Nanobody design against a Nitrospirota FeS cluster biogenesis protein

The target is an FeS cluster biogenesis domain-containing protein from Nitrospirota, possibly a single domain of a longer chain. The site spans a helix, the exposed edge of a neighbouring strand and several loops.

Target sequence: MNTPDTTTPAPVVTLSESAVKEVKRLINVQGMTEGGLRLGVKGGGCSGLSYTINFDDKIGQYDAVYDIEGIKVIVDAKSAIYLQGTQLDFQKDLMGGQFKFVNPNANKTCGCGESFSA

Starting nanobody: DVQLVESGGGSVQAGGSLRLSCAASGKTSRLSIMGWFRQAPGKEREGVAAGSILYANRYYADSVKGRFTVSLDNAENTVYLQMNSLKPEDTALYYCAATTAIVIGPVEDDDMNYWGQGTQVTVSS

Backbone model:
């Protein structure tokens, strides 16, 4: 019996169970049979930085690639600094669904919504 | 590989209404958000309203809340903007925009992958 490889470095970012389910659903609906989930940050938003989520079939030289519950997760080296220790969550509510990045050890967010201060 | 074509602009008196339409064609299956931006002369382009294709979320600039309604027809790959109680300050070139990105937080113009040519809305006092 093959045991999982437990020597693989822990991913810089984690996905909640609900986020995993929703990402797999979107991959199927959009026909993304190759590539993966690119998580990153960019300038903008209330605090000057915003999280980004894309489906991407290109992997660059400086990308870190993780397998999280069967999902290929791609993070560029620069974004990894800001994503360290965060979790991607998906929250379904009466108005629809929404992805969020959360830091389980932090209680501070930008007052204008999903943006963050680093 | 996505083309956006706006229609429905024109001139109207203050207090009037207009309905903008934007049809998307091409490789539309990966679109996640469609919406509207506007640019008045001498001003930066600003977000007006957007709708998630994936979810039911709708987003509005504070200046248009209660007056404008964005809606989507996913079967026709079309986004609409119903503009009621129009003011002279709403005069601008209105652009349709779309993205394949899953946006967390405010929907901004640098999130958009595709842009239409724009349709002029003029509101006279």
């Amino acid at each position: 019996m093959n045991t999982p490889d437990t020597t693989t470095p822990a991913p810089v970012v984690t996905l909640s169970e609900s986020a995993v389910k929703e990402v797999k659903r979107l991959i199927n609906v959009q026909g993304m049979t190759e590539g993966g989930l690119r998580l990153g940050v960019k300038g903008g938003g209330c605090s000057g930085l915003s999280y980004t989520i894309n489906f991407d079939d290109k992997i660059g030289q400086y990308d870190a690639v993780y397998d999280i519950e069967g999902i290929k997760v791609i993070v560029d080296a620069k974004s990894a600094i800001y994503l360290q220790g965060t979790q991607l969550d998906f929250q379904k509510d009466l108005m629809g669904g929404q992805f969020k990045f959360v830091n389980p050890n932090a209680n501070k967010t930008c007052g204008c919504g999903e943006s963050f201060s680093a | 590989d996505v083309q956006l074509v706006e229609s429905g602009g024109g001139s109207v008196q203050a207090g009037g209404s207009l309905r903008l339409s934007c049809a998307a064609s091409g490789k539309t299956s990966r679109l996640s958000i469609m919406g509207w931006f506007r640019q008045a002369p001498g001003k930066e382009r600003e977000g007006v309203a957007a709708g998630s294709i994936l979810y039911a979320n709708r987003y509005y600039a504070d200046s248009v809340k209660g007056r404008f309604t964005v809606s989507l027809d996913n079967a026709e790959n079309t986004v609409y903007l119903q503009m009621n109680s129009l003011k002279p300050e709403d005069t601008a070139l209105y652009y349709c925009a779309a993205t394949t990105a899953i946006v967390i937080g405010p929907v901004e113009d640098d999130d958009m992958n595709y842009w239409g040519q724009g349709t002029q809305v003029t509101v006279s006092s």

All structures and outcomes here come from computational prediction, so real binding may differ. Residues are numbered sequentially along each chain, without an antibody scheme. Each variant is made from, and compared with, the best design so far, called the reference.

Initially, the binder's Arg30 in CDR1 lies against target Met32, while Leu54 and Tyr55 in CDR2 meet the helix. In CDR3, Ile102 pairs its backbone with target Ile53, and Asp110 and Asp111 form salt bridges with target Lys42.

With proline in place of the binder's Tyr55, the design ranks far lower. The tyrosine hydrogen-bonds to target Glu22 and rests against Phe90 and Gly97, whereas the variant has no reliable binding pose. Proline lacks both the aromatic ring and the hydroxyl, and its constrained backbone may also distort CDR2.

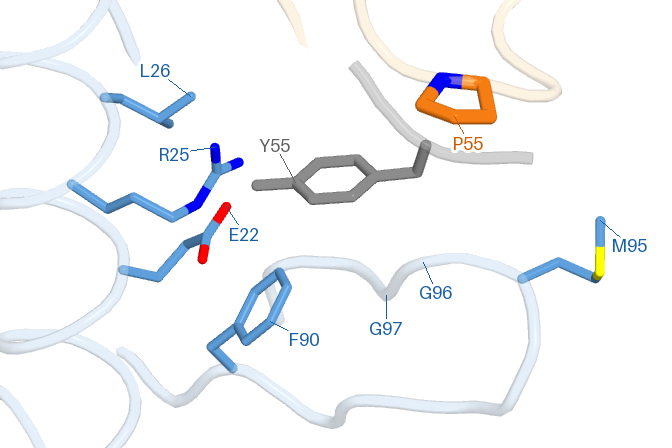
Proline in place of binder Tyr55 near target Glu22 and Phe90, with the old side chain gray, the new one orange and target residues blue. Throughout, dashed lines are the polar contacts of just the one model drawn; some don't hold up in repeat predictions, and the text doesn't count them.

Lysine in place of Arg30, together with phenylalanine in place of Tyr55, is predicted to be very damaging. The complex can no longer be modelled with confidence. Phenylalanine cannot hydrogen-bond to target Glu22, and lysine may not reproduce the arginine's bond to the backbone of target Phe55. Either substitution could be responsible.

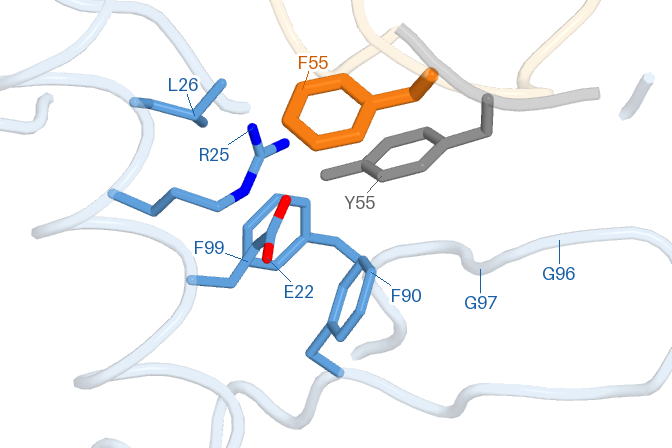
Phenylalanine in place of binder Tyr55, with target Glu22, Leu26 and Phe90.

A variant with threonine in place of Tyr55 and asparagine in place of Asp110 ranks much worse. Its placement is again uncertain. Threonine has a hydroxyl but little reach, and neutral asparagine cannot form a salt bridge with target Lys42. The two effects cannot be separated.

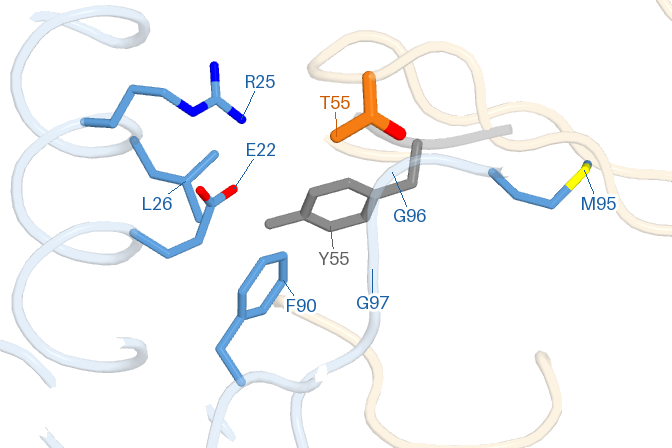
Threonine in place of binder Tyr55, near target Glu22, Phe90 and Gly97.

Tyrosine in place of Leu54, with leucine in place of Ala101, ranks better. Binder Tyr54 keeps the contact with target Leu26 and adds packing and a hydrogen bond to Gln30. Leu101 lies against target Asn54, which alanine hardly reaches, and binder Ile104 gains a backbone bond to target Tyr51. Both larger side chains plausibly fill spare room, and the pair is carried forward.

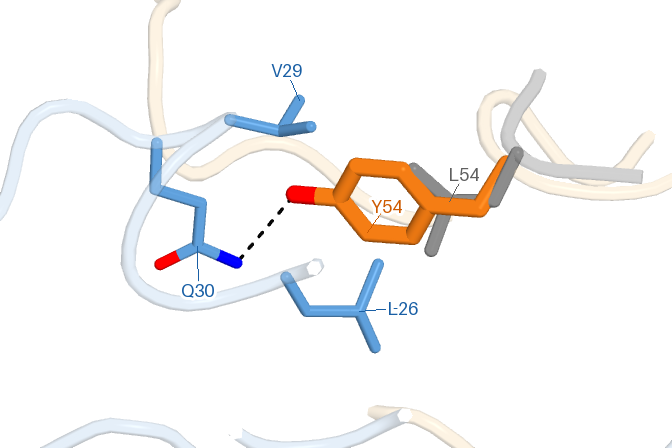
Tyrosine in place of binder Leu54, beside target Leu26, Val29 and Gln30.

Predicted affinity decreases sharply with glycine in place of Arg30. In the reference, the arginine leans on target Gln30 and hydrogen-bonds to the backbone of Phe55. Glycine leaves no dependable pose, suggesting that CDR1 needs a substantial side chain here to anchor it.

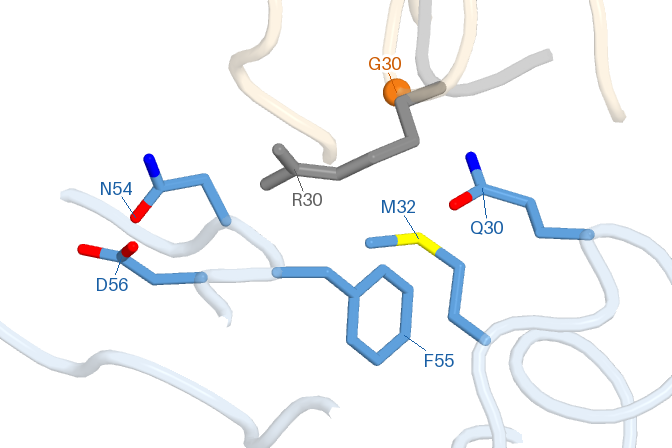
Glycine in place of binder Arg30, with target Gln30, Met32 and Phe55.

Leucine in place of Ile104 is predicted to be tolerated, ranking about level. Like isoleucine, it touches target Tyr51, Phe99 and Phe101 and bonds to the Tyr51 backbone. It loses contact with Lys100 but adds a backbone bond to Phe116. This aromatic patch seems to accept either hydrophobic shape, and the reference keeps isoleucine.

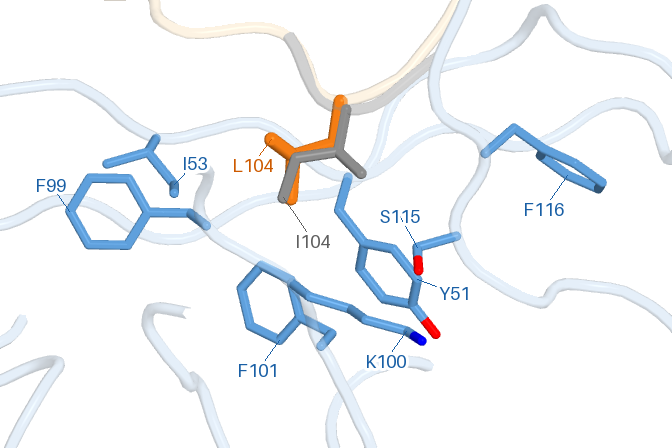
Leucine in place of binder Ile104, among target Tyr51, Phe99 and Phe101.

The design ranks lower with asparagine in place of both Gly105 and Glu108. Binder Asn105 gains hydrogen bonds to target Ser50 and Glu114 and contact with Phe116, while position 108 remains peripheral. However, binder Ile104 loses its hold on target Tyr51, and Val103 leaves target Lys42. The new bonds may not repay this rearrangement of CDR3.

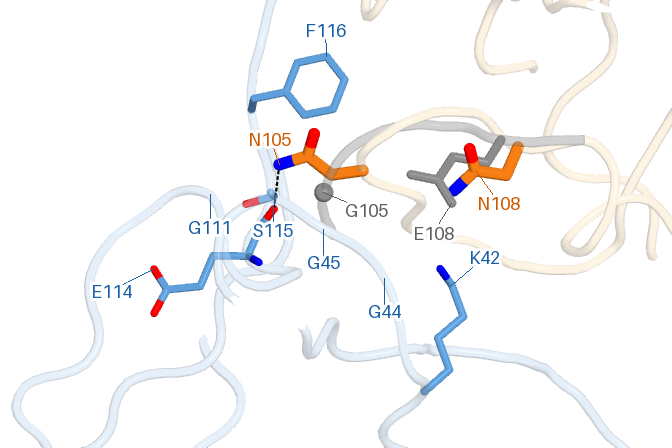
Asparagine in place of binder Gly105 and Glu108, near target Lys42, Glu114 and Phe116.

Asparagine in place of Arg30, combined with tyrosine in place of Ala56, ranks far worse. Binder Tyr56 keeps the alanine's contact with target Met95 and adds a backbone bond, but the short Asn30 only grazes target Gln30 and Phe55. The binder shifts and loses its contacts with target Tyr51. Lost reach at position 30 is a plausible cause, though bulk at 56 may contribute.

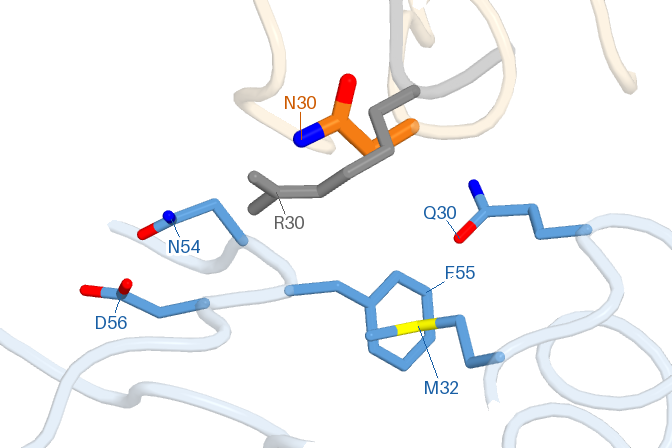
Asparagine in place of binder Arg30, near target Gln30, Met32 and Phe55.

Tryptophan in place of Gly105 decreases predicted affinity. The residue gains a backbone hydrogen bond to target Ser50, but its large ring finds no steady packing. The pose moves, and binder Val103 and Ile104 again lose target Lys42 and Tyr51. Glycine's small size or flexibility probably helps this loop settle.

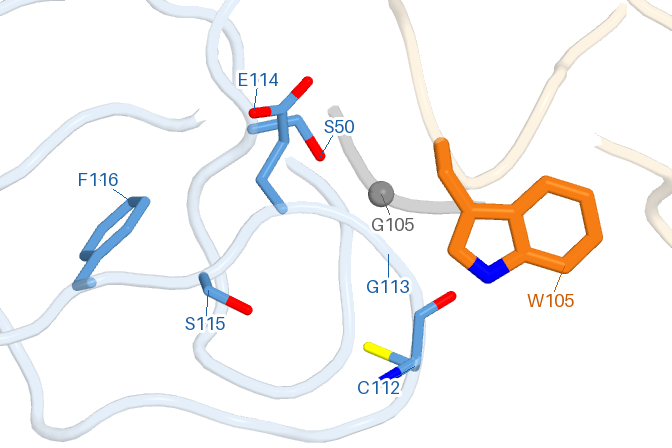
Tryptophan in place of binder Gly105, with target Ser50, Glu114 and Phe116.

Tyrosine in place of Arg30 is predicted to be advantageous. It gives up the arginine's bond to target Phe55, but spreads across Met32, Gly35, Phe55, Asp56 and Asp57 and hydrogen-bonds to the Gly35 backbone. As the pose shifts, binder Lys27 forms a salt bridge with target Asp57, and Tyr54 reaches target Phe55 while losing its bond to Gln30. A broad ring appears to suit this surface better than a flexible charged chain. This variant becomes the reference.

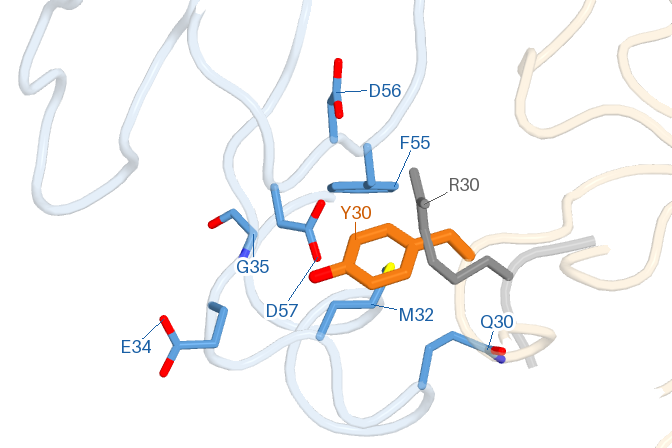
Tyrosine in place of binder Arg30, among target Met32, Gly35, Phe55 and Asp57.

With leucine in place of Tyr54 and phenylalanine in place of Asp110, the variant ranks worse. Leucine still meets target Leu26 and Gln30 but falls short of Phe55. Position 110 only brushes target Lys42 before and after, so the contacts point toward position 54, although the lost charge could also matter.

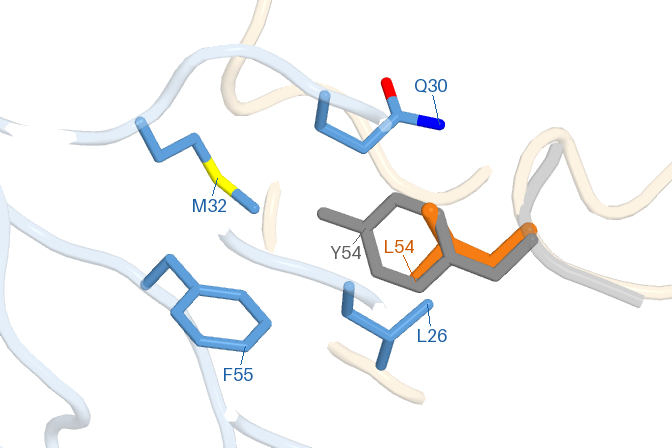
Leucine in place of binder Tyr54, with target Leu26, Gln30 and Phe55.

Asparagine in place of Tyr54 ranks lower. It touches target Leu26 and hydrogen-bonds to Gln30, yet it too misses Phe55. This single substitution suggests that spanning the gap from helix to strand is worth more than a polar bond to the helix.

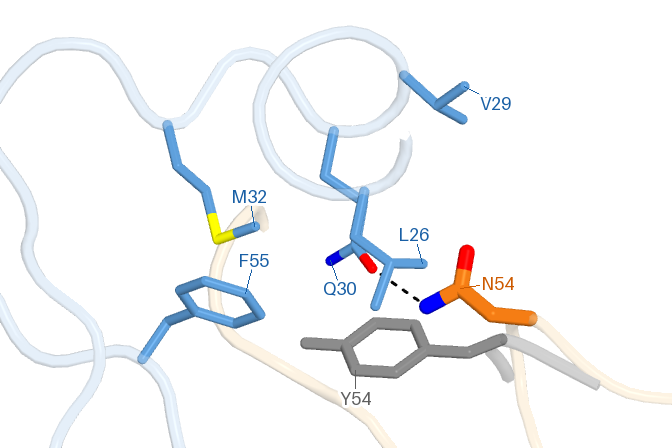
Asparagine in place of binder Tyr54, near target Leu26, Gln30 and Phe55.

Predicted affinity decreases when threonine stands in place of Leu101. Leucine lies against target Asn54, whereas the shorter threonine scarcely reaches it or Ile53. Although Asn54 is polar, covering it with a longer nonpolar side chain seems more useful than offering a hydroxyl.

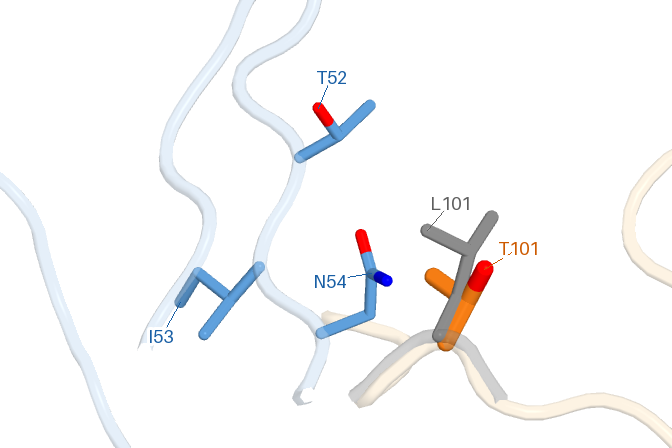
Threonine in place of binder Leu101, beside target Thr52, Ile53 and Asn54.

Leucine in place of Ser29 ranks higher. Serine makes only glancing contact with target Gln30 and Met32, while leucine settles against the methionine, a natural hydrophobic partner that probably explains the gain. Binder Tyr30 switches its hydrogen bond from target Gly35 to Asp57, and Leu101 extends onto target Thr52. The substitution joins the reference.

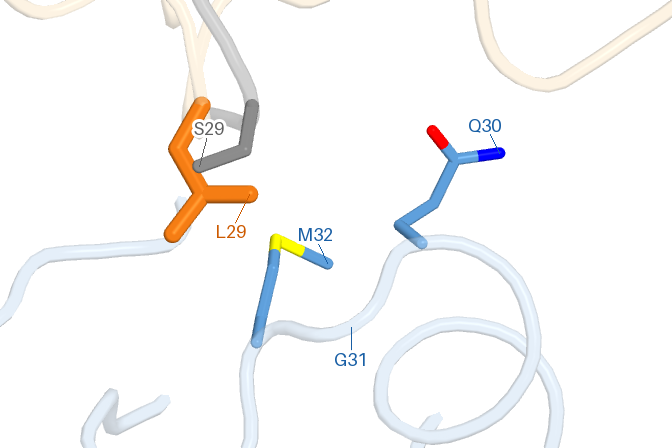
Leucine in place of binder Ser29, with target Gln30, Gly31 and Met32.

Histidine in place of Tyr54, together with glutamine in place of Tyr55, ranks far lower. The tyrosines jointly cover target Glu22, Leu26, Gln30, Phe55, Phe90 and Gly96, and without them no trustworthy pose emerges. Both replacements can hydrogen-bond, but they offer less nonpolar surface, which may be the problem.

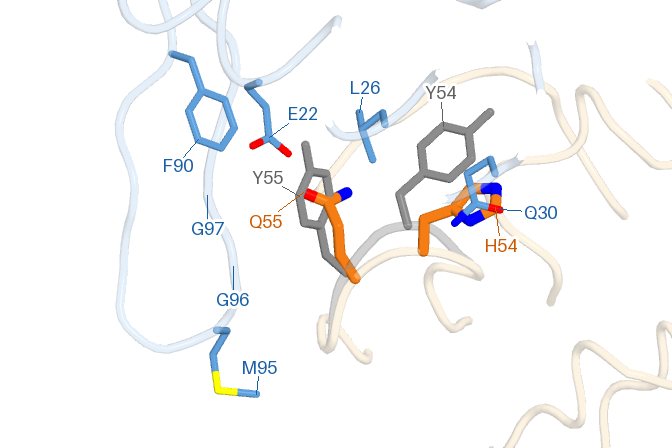
Histidine and glutamine in place of binder Tyr54 and Tyr55, laid onto the reference pose near target Glu22, Leu26 and Phe90.

Arginine in place of Tyr30, with glutamate in place of Asn57, causes a large decrease in predicted affinity. Arginine touches target Met32 and bonds to the Phe55 backbone, but surrenders the ring's wider footprint. The pose shifts, parting binder Leu29 from target Met32 and Tyr54 from target Phe55. Binder position 57 has only marginal contact either way, so losing Tyr30 is the likelier cause, though the added charge is not tested alone.

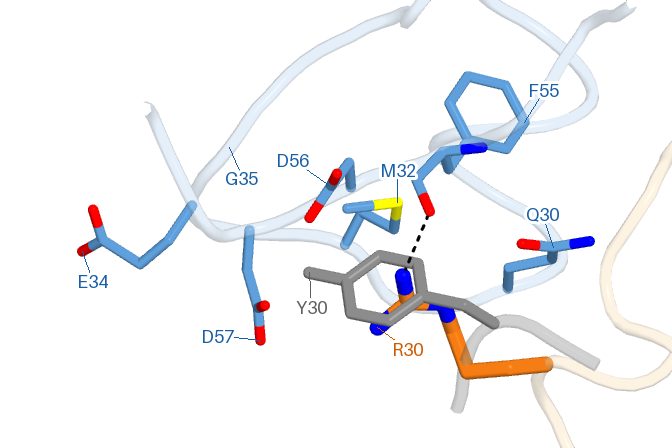
Arginine in place of binder Tyr30, near target Met32, Phe55 and Asp57.

A variant with serine in place of Ala56 and glycine in place of Leu101 ranks worse. Binder position 56 loses the backbone bond it now makes to target Met95, and glycine gives up the leucine's packing against target Thr52 and Asn54. New backbone bonds from binder Thr100 and Asp110 apparently do not compensate. Both substitutions may contribute.

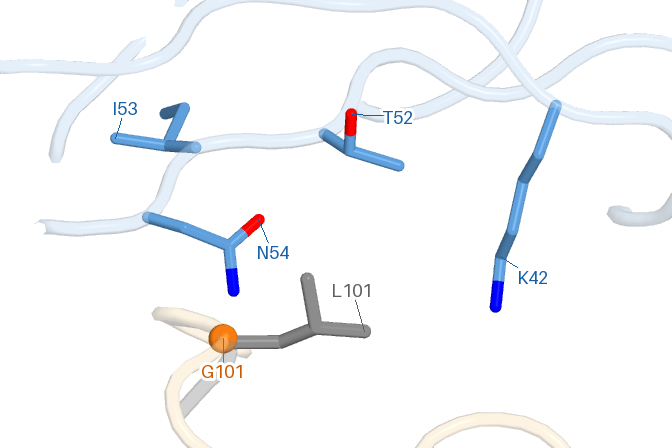
Glycine in place of binder Leu101, with target Thr52, Ile53 and Asn54.

The best design overall carries leucine in place of Ser29, tyrosine in place of Arg30, tyrosine in place of Leu54 and leucine in place of Ala101. It ranks far better than the start, and its interface is predicted with confidence.

Final nanobody: DVQLVESGGGSVQAGGSLRLSCAASGKTLYLSIMGWFRQAPGKEREGVAAGSIYYANRYYADSVKGRFTVSLDNAENTVYLQMNSLKPEDTALYYCAATTLIVIGPVEDDDMNYWGQGTQVTVSS

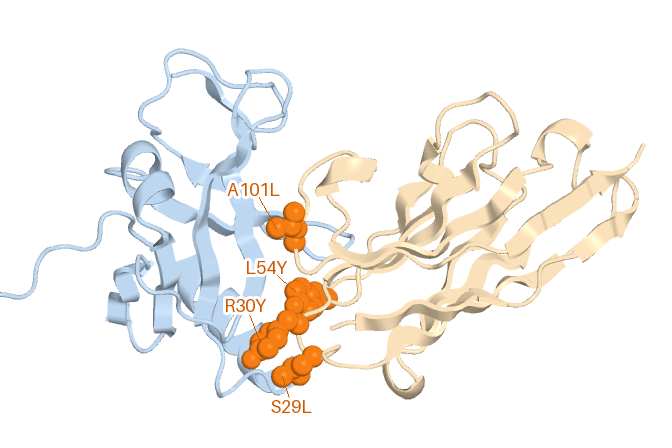
The whole final complex, with the target pale blue, the binder pale orange and side chains that differ from the start as orange spheres.

For this target, the predictions favor broad side-chain coverage around a backbone pairing between CDR3 and the strand edge. In CDR1, they favor leucine at 29 against target Met32 and tyrosine at 30 reaching from Met32 to Asp57. In CDR2, they favor tyrosine at 54 to bridge target Leu26 and Phe55, and tyrosine at 55 between target Glu22 and Phe90. Every variant lacking Tyr55 ranks far lower, though only proline is tried alone.

In CDR3, the favored residues are leucine at 101 over target Thr52 and Asn54, isoleucine or leucine at 104, and glycine at 105. The final model also retains, untested, the pairing of binder Ile102 with target Ile53 and the salt bridge from Asp111 to target Lys42. The predictions argue against short side chains at binder positions 30, 54, 55 and 101, against bulk at 105, and against gaining a hydrogen bond at the expense of packing.